The residue that stands out at this site is an aspartate, a negative charge on a helix with greasy neighbours, so a binder here has to deal with charge and hydrophobic surface side by side. The target is the DUF7662 domain-containing protein from Cytobacillus, and the binder is an antibody Fv. The structures are computer models, and each verdict on binding is likewise a computed prediction, not a measurement.

Target: MSNRNSKYEPLQNFLKFQKTKSIKMTFFEVEDILGFTLPKSAYEHEAWWDKSDSHTQSFAWKNAHFIAKPNLKEKKVEFVKHIED

Starting Fv, heavy chain (HC) and light chain (LC): VH: DVQLQESGPSLVKPSQTLSLTCSVTGDSIGNGYWSWIRKFPGNRLEYMGFVGFNGKAKYNPSLKSRISITRDTSKNQYYLDLNSVTTEDTATYYCANHGGDYWGQGTLVTVSA VL: DIVLTQSPATLSVTPGNSVSLSCRASQSVRFRLHWYQQKSHESPRLLIKYALMSTSGIPSRFSGSGSGTDFTLSINSVETEDFGMYFCQQRQDPDFTFGGGTKLEIK

The predicted pose of the binder on its target:
């Protein structure tokens, strides 16, 4: 697979097609879209899901204009549209 | 440029094990999820299961007692073993990536005495 | 098991007309519904994934809609190369199931 940016692109493309303001997904559903398992840090640390520019995976939801809201206990993430609302 | 190709016997006797190979070119199987699907006479499709990059597989519950999907990353191949076949297992067998973007040509396997 | 019911079983259409193919799930699959085309002697071809997303190389006349339990594949201005079988597939549950298919044929 290519570099880190292209590896998360399937999630970005999925989110760009969504017309709702909120999408709840399990981590497995995210992995199904990506075609690979999420790293251990995605399961263990909410910071993995934040908007930090140092986390290349964050561009997948940021470029689609979403914020990720993880629930590590339930292994779920909610993507919430965040653009000029 | 990803290509998948099924290979194996076209005729298997009842009670034997059906064994098929999927050869993958243009991508490494070590980084993805890889599936087997079959199509019965009468155009019914059945998802059989997949194997992941970590070697773990998940199977259609209806086949779980008889099916094994494995891989060999050094050969870039993955495999289907279906035990104790009957004539009801006669079908065209396809390998495909998990997302469904790339499929093999399919291979007809007939189970007959 | 999640059962997918496709209707109609056969749809006869004159090229140039538009059609809609239905897929109904026995329980919610949310967004995890895919559409495939399969012509005689060919492998299935993924048209629409995750209910709405066109795949690369698919003509724009194909579109998907719906969520939850009711899904539609729309084909605007059917062309002669579009005739064949159409299947929906759900991927909500690990036992991923297919619908029984709709045959699109020339009227």
């Amino acid at each position: 697979m290519s570099n880190r940016n292209s590896k998360y692109e399937p999630l970005q493309n999925f989110l760009k097609f969504q017309k709702t303001k909120s999408i709840k997904m399990t981590f497995f559903e995210v992995e199904d879209i990506l075609g690979f398992t999420l790293p251990k840090s995605a399961y263990e640390h909410e910071a993995w899901w934040d908007k930090s520019d140092s986390h290349t995976q964050s561009f997948a939801w940021k470029n689609a204009h979403f914020i990720a809201k993880p629930n590590l206990k339930e292994k779920k993430v909610e993507f919430v549209k965040h653009i000029e609302d | 440029d990803v290509q998948l190709q099924e290979s194996g016997p076209s005729l298997v006797k009842p009670s034997q094990t059906l064994s098929l190979t999927c050869s993958v070119t243009g991508d490494s199987i070590g980084n993805g999820y890889w599936s087997w699907i079959r199509k019965f006479p009468g155009n019914r499709l059945e998802y059989m299961g997949f194997v992941g990059f970590n070697g773990k597989a998940k199977y259609n519950p209806s086949l779980k007692s008889r099916i094994s999907i494995t891989r060999d990353t050094s050969k870039n191949q993955y495999y289907l073993d279906l035990n104790s076949v009957t004539t009801e297992d006669t079908a065209t067998y396809y390998c495909a990536n998990h997302g469904g973007d790339y499929w093999g040509q399919g291979t007809l396997v007939t189970v007959s005495a | 098991d999640i059962v997918l019911t496709q209707s109609p079983a056969t749809l006869s259409v004159t090229p140039g007309n538009s059609v809609s193919l239905s897929c109904r799930a026995s329980q919610s699959v949310r967004f995890r519904l895919h559409w495939y085309q399969q012509k005689s002697h060919e492998s299935p071809r993924l048209l629409i994934k995750y209910a709405l997303m066109s795949t690369s190389g698919i003509p724009s006349r194909f579109s998907g809609s719906g969520s939850g339990t009711d899904f539609t594949l729309s084909i605007n201005s059917v062309e002669t190369e579009d005739f064949g079988m159409y299947f929906c597939q759900q991927r909500q549950d690990p036992d991923f199931t297919f619908g029984g298919g709709t045959k699109l044929e020339i009227k």

Numbers run sequentially along each chain as shown, not by an antibody scheme. The aspartate is target D32. In the starting model HC H98 hydrogen-bonded to it, and LC R32 and LC R91 formed salt bridges with it. LC R30 paired with target E29, while LC F31, Y50 and M53 covered the hydrophobic patch around target F14, F17, M25 and I33. On the heavy side, HC F53 packed against target T37.

Step 1 was the substitution LC S54A in CDR-L2. S54 had only a slight contact with target F17. Predicted binding was unchanged, so the starting Fv stayed the current lead. A54 made no lasting contact with the target; the serine probably had little to lose.

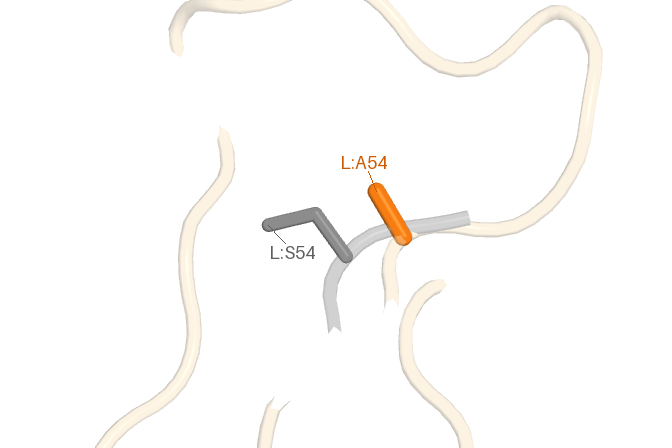
LC S54A, with the old side chain in gray and the new one in orange; no target residue (blue) is close enough to be drawn. These views use one predicted model apiece and draw its polar contacts as dashes; the text follows the consensus of the predictions, so the two can differ.

Step 2 paired HC Y33F in CDR-H1 with LC Y50R in CDR-L2. Y33 just brushed target T37, whereas Y50 packed on target F14 and I33. The double mutant was predicted to bind more weakly, and the current lead was kept. Neither new side chain could be placed reliably in the model, so the contacts offer no explanation, and the two effects can't be separated.

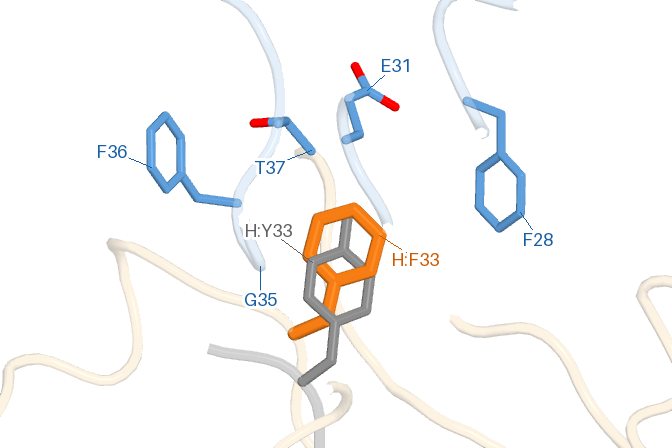
HC Y33F, shown with target residues F28, E31, G35, F36 and T37.

Step 3 was HC F53N alone, in CDR-H2, replacing the phenylalanine that packed on target T37. This one was far superior by the score and became the current lead. N53 packed on target F36 and T37, and its side chain hydrogen-bonded to both the side chain and the backbone of T37. Nearby, HC Y33 now packed on target E31, shared a backbone-to-backbone hydrogen bond with G35, and reached the T37 backbone with its side chain. A likely reason is that a small polar side chain suits the polar T37 better than a bulky hydrophobic ring.

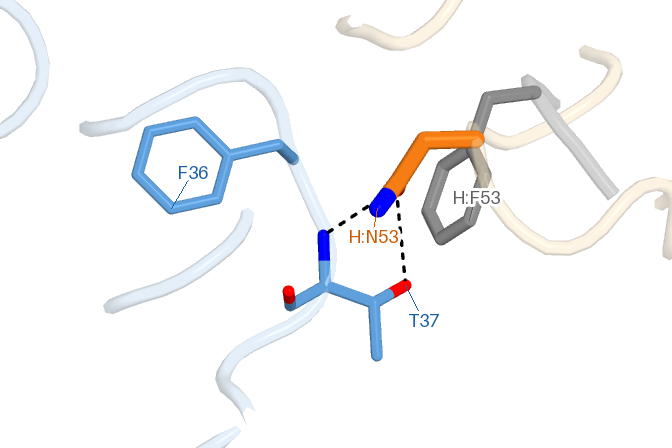
HC F53N, shown with target residues F36 and T37.

Step 4, built on F53N, combined HC N31G in CDR-H1 with LC R30K in CDR-L1. N31 grazed target F36; R30 had a salt bridge with target E29 and a hydrogen bond to the backbone of K24. The pair was predicted to be neutral, and the lead did not change. K30 kept the salt bridge but lost the K24 hydrogen bond, and G31 made only marginal contact with G35 and F36. Keeping the positive charge opposite E29 may have been enough.

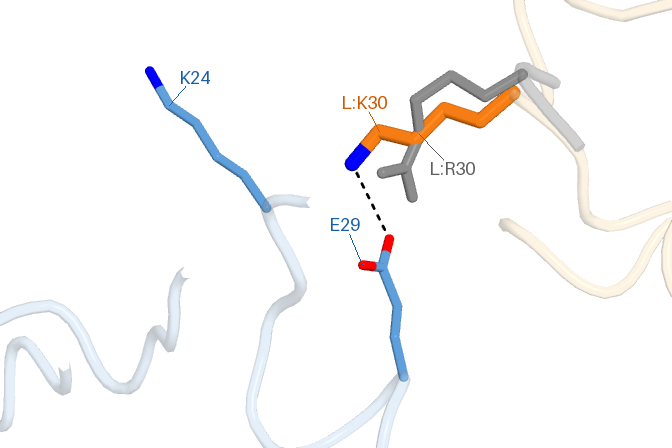
LC R30K, shown with target residues K24 and E29.

Step 5 joined HC N54T in CDR-H2 to LC Y50M. N54 was at the fringe of target T37, while Y50 packed on F14 and I33 and hydrogen-bonded to D32. The result was inferior by the score, so F53N remained the lead. T54 did pack on T37, and M50 still covered F14 and I33, but the D32 hydrogen bond was gone, as was the packing of LC P94 on target F28. Those losses may matter, though the contacts don't show which substitution was to blame.

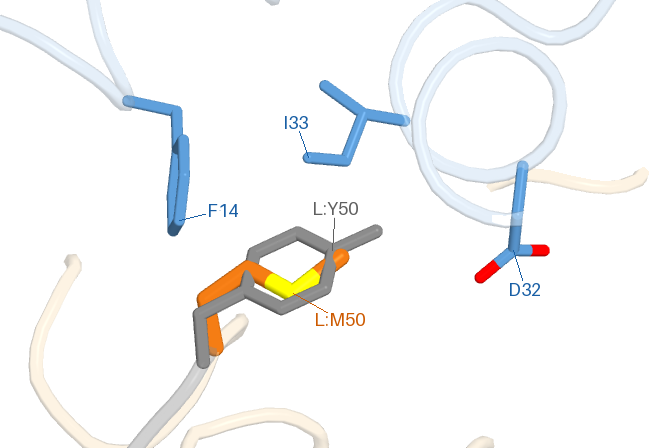
LC Y50M, shown with target residues F14, D32 and I33.

Step 6 put HC Y33W together with LC R32F in CDR-L1. By now Y33 packed on target E31, G35, F36 and T37 and hydrogen-bonded to T37; R32 packed on E29 and formed a salt bridge with D32. Predicted binding was improved, and this double mutant, still carrying F53N, became the current lead. W33 kept most of those contacts and added target F28. F32 gave up the salt bridge and packed on M25 and E29. LC Y50 also gained hydrogen bonds to the backbone of D32 and I33. The larger aromatic surface probably helped, but the pair does not reveal how much each substitution contributed.

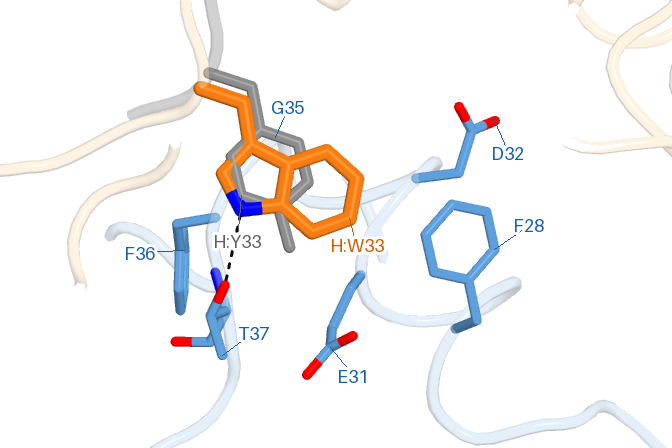
HC Y33W, shown with target residues F28, E31, D32, G35, F36 and T37.

Step 7 tested LC Y50L on its own. Y50 packed on target F14 and I33 and hydrogen-bonded to D32 and to the backbone of D32 and I33. Despite all that, the change was predicted to be neutral, and the lead stood. L50 kept the packing and lost every one of those hydrogen bonds. This suggests that hydrophobic cover counts for much of what this position does.

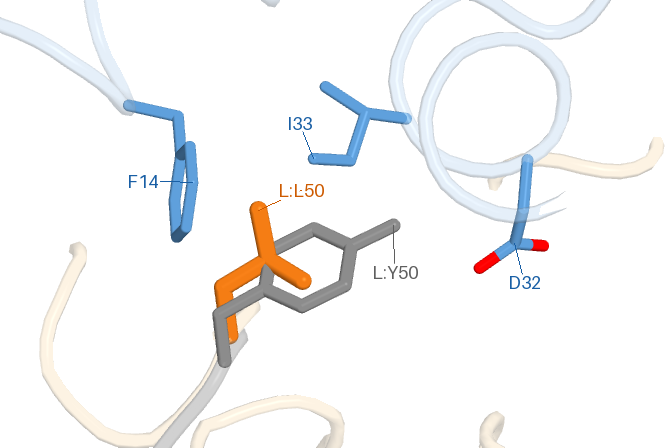
LC Y50L, shown with target residues F14, D32 and I33.

Step 8 combined HC W33H with LC Q92A in CDR-L3. W33 spanned target F28, E31, G35, F36 and T37, and Q92 hydrogen-bonded to E29. The pair was predicted to be deleterious and was not adopted. H33 held on to G35, F36 and T37 but no longer packed on F28 or E31; A92 hardly met E29, and HC F50 lost its packing on F28. Reduced aromatic surface is a plausible cause, with the lost Q92 hydrogen bond as a possible contributor.

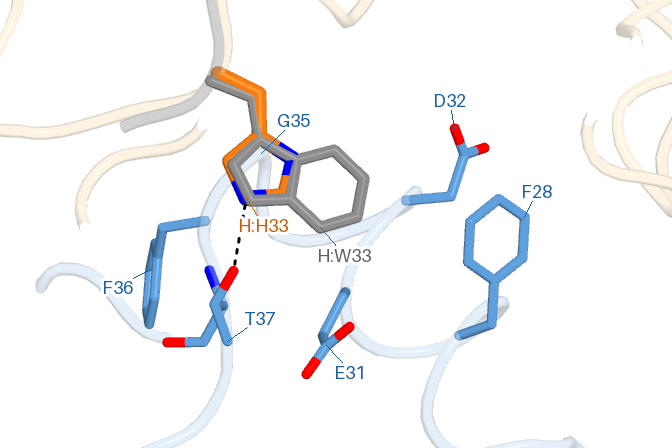
HC W33H, shown with target residues F28, E31, D32, G35, F36 and T37.

Step 9 was HC G32V in CDR-H1 plus LC F32Y. G32 lay at the margin of target G35 and F36, and F32 packed on M25 and E29. Predicted binding was unchanged, so the lead was retained. V32 was as peripheral as the glycine. Y32 packed on F14 and E29 and gained a hydrogen bond to E29, while LC Y50 lost its hydrogen bonds to D32 and I33. Those gains and losses may have offset each other.

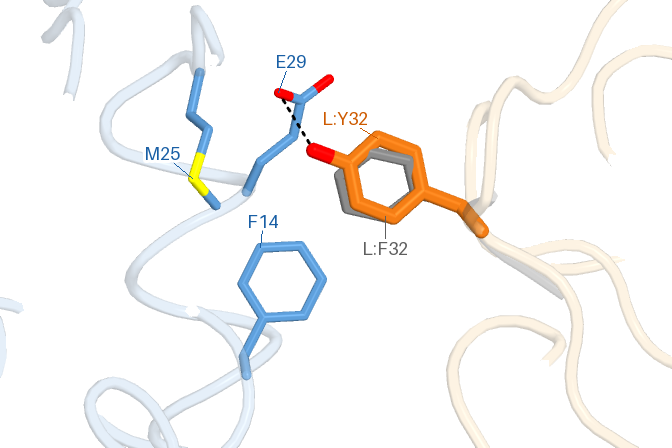
LC F32Y, shown with target residues F14, M25 and E29.

Step 10 brought HC N54R and LC F32L. N54 again touched target T37 only lightly, and F32 packed on M25 and E29. Neither help nor harm was expected from the pair, and the lead carried on. R54 skimmed T37, L38, P39 and K40 without settling on any of them. L32 kept E29, LC F31 took up the packing on M25, and LC R91 no longer packed on D32. The hydrophobic cover was largely preserved, which may be why little changed.

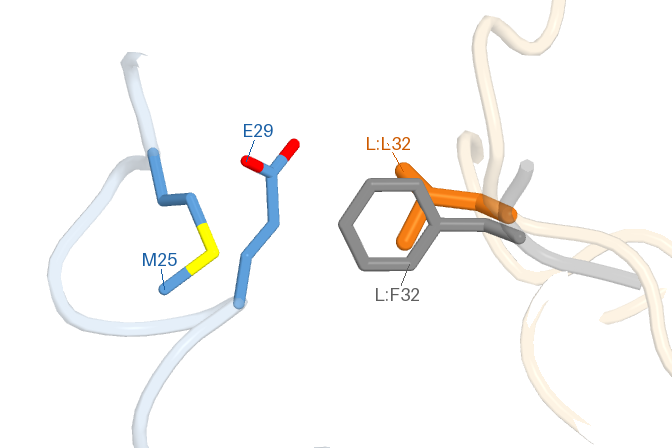
LC F32L, shown with target residues M25 and E29.

Step 11 paired HC W33D with LC P94K in CDR-L3. W33 had the broad contacts described above, and P94 packed on target F28. This version was expected to hurt binding, and the lead was left as it was. D33 kept G35 and F36 but lost F28, E31 and T37, and K94 had little contact with F28. A small, negatively charged side chain is a poor substitute for a large aromatic one, particularly near the acidic E31, though P94K may share the blame.

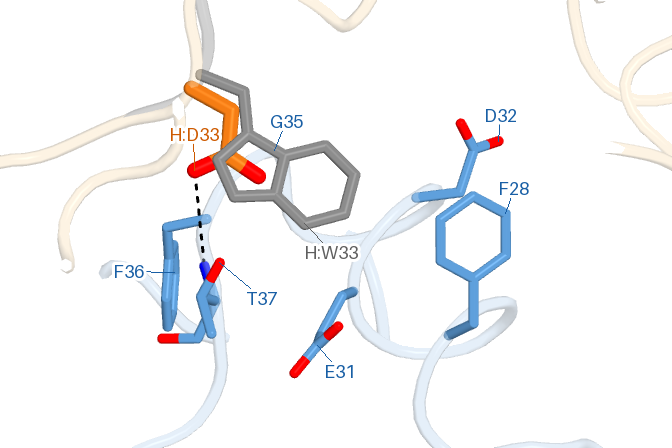
HC W33D, shown with target residues F28, E31, D32, G35, F36 and T37.

Step 12 combined HC N54Y with LC R91K in CDR-L3. N54 had its usual faint contact with target T37; R91 packed on D32 and formed a salt bridge with it. The score put the pair level with the lead, which was kept. Y54 packed on T37. K91 still packed on D32, but the model showed no salt bridge, and LC Y50 lost its backbone hydrogen bonds. Lysine at least keeps a positive charge near D32, which may have limited the damage.

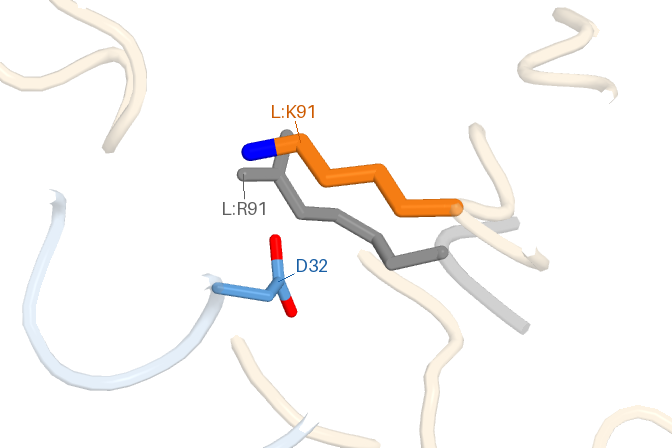
LC R91K, shown with target residue D32.

Step 13 was HC G99Q alone, in CDR-H3, where the glycine had no lasting contact with the target. The substitution was predicted to be neutral, and the lead held. Q99 hydrogen-bonded to the backbone of target I33 and L34 and packed on G35, yet these additions brought no predicted gain. The contacts don't explain why.

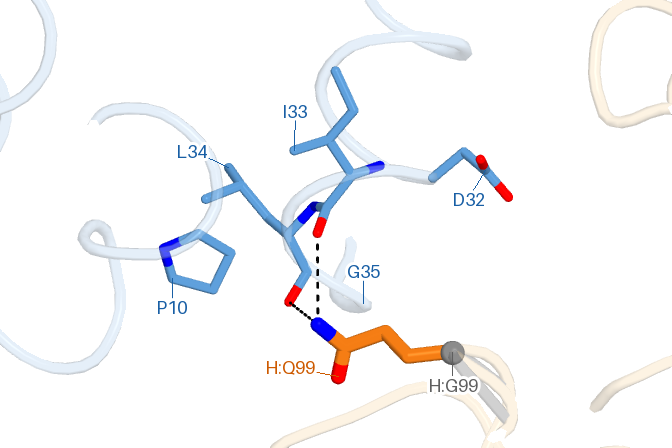
HC G99Q, shown with target residues P10, D32, I33, L34 and G35.

Step 14 changed two light-chain neighbours of D32 at once, LC Y50K and LC R91V. Y50 packed on target F14 and I33 and hydrogen-bonded to D32; R91 held its salt bridge with D32. Predicted binding was greatly reduced, and the lead was unaffected. K50 kept the packing and formed its own salt bridge with D32, while V91 scarcely met that residue. Losing the positive charge at position 91 may have hurt, but the contacts don't fully account for so large a drop.

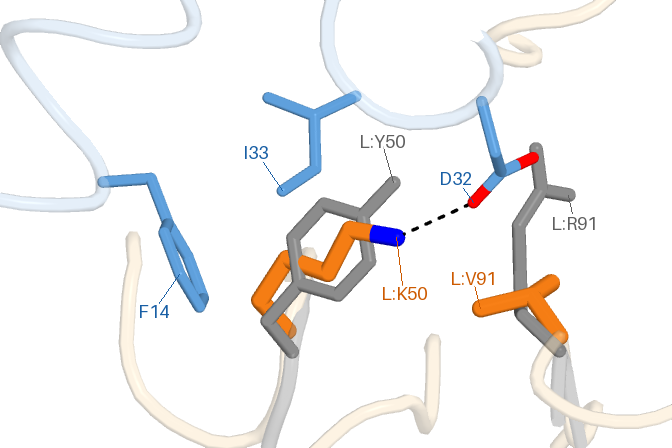
LC Y50K and LC R91V, shown with target residues F14, D32 and I33.

Step 15 was LC D93Q in CDR-L3, at a position without lasting target contact. It was predicted to make no difference, and the lead stayed put. Q93 found no stable contact either, which fits a position outside the working interface.

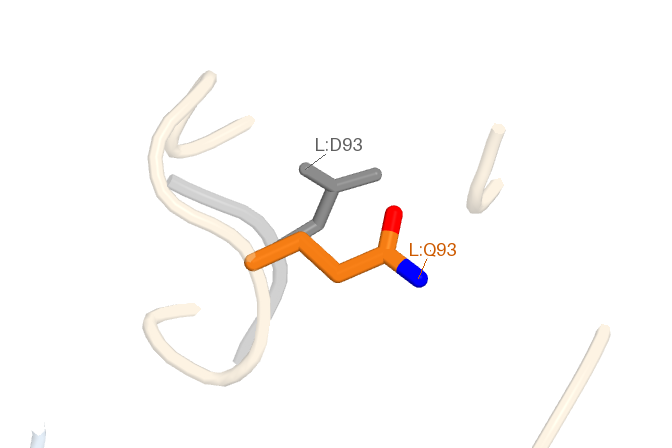
LC D93Q; no target residue is close enough to be drawn.

Step 16 joined HC G32I to LC L52I in CDR-L2. G32 sat at the edge of target G35 and F36, and L52 packed on F17. The pair was neither superior nor inferior by the score, so the lead was not replaced. I32 remained at the edge, and I52 still packed on F17, as might be expected from exchanging one aliphatic side chain for another.

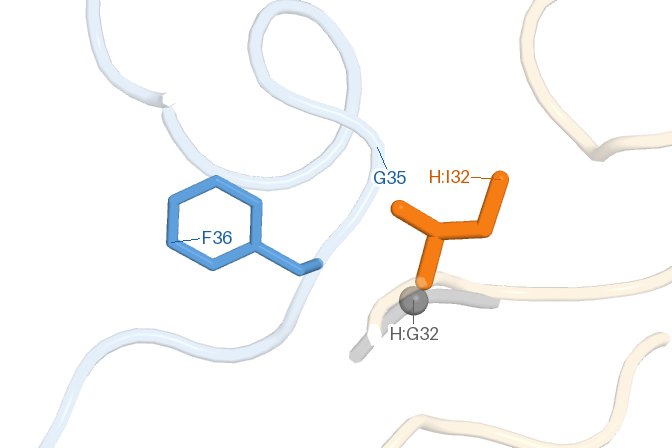
HC G32I, shown with target residues G35 and F36.

The best design overall was therefore the step 6 lead, with HC F53N, HC Y33W and LC R32F. It is predicted to bind far more tightly than the starting Fv.

Final Fv, heavy and light chains: VH: DVQLQESGPSLVKPSQTLSLTCSVTGDSIGNGWWSWIRKFPGNRLEYMGFVGNNGKAKYNPSLKSRISITRDTSKNQYYLDLNSVTTEDTATYYCANHGGDYWGQGTLVTVSA VL: DIVLTQSPATLSVTPGNSVSLSCRASQSVRFFLHWYQQKSHESPRLLIKYALMSTSGIPSRFSGSGSGTDFTLSINSVETEDFGMYFCQQRQDPDFTFGGGTKLEIK

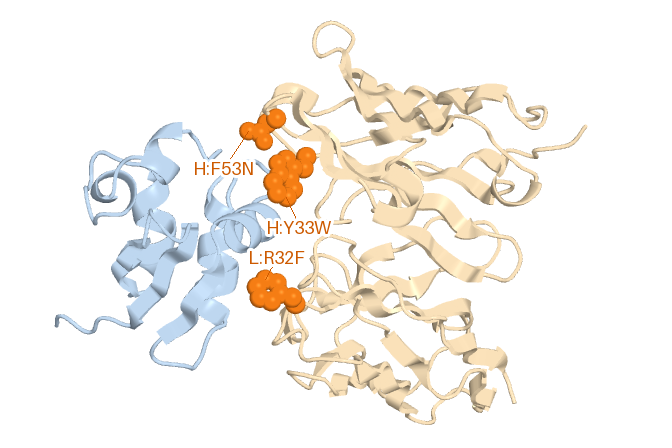
The whole final complex, with the target in pale blue, the binder in pale orange, and the side chains that differ from the start as orange spheres.

So what does this target want from a binder? The clearest lesson is at HC 53, tested alone: the predictions favor a small polar asparagine against T37 over a bulky phenylalanine. At HC 33 they favor a large aromatic, with tryptophan spanning F28, E31, G35, F36 and T37. Histidine and aspartate there both came out worse, though each arrived with a second substitution.

At LC 50, keep hydrophobic cover over F14 and I33. Tyrosine serves well and leucine was tolerated, while arginine, lysine and methionine appeared only in pairs that lost ground. At LC 91, keep a positive charge facing D32; lysine was tolerated, and valine featured in the worst loss. LC 30 also suits a positive charge, opposite E29. LC 32 accepts phenylalanine, tyrosine or leucine. It is prudent to leave LC Q92 and P94 alone, since changing either coincided with a loss, but neither was tested by itself.

The rim matters less. Changes at HC 31, 32 and 99 and at LC 52, 54 and 93 were all predicted to be neutral, and HC 54 gave no gain with any residue tried. New contacts there are not worth chasing at the expense of the aromatic, polar and charged positions above.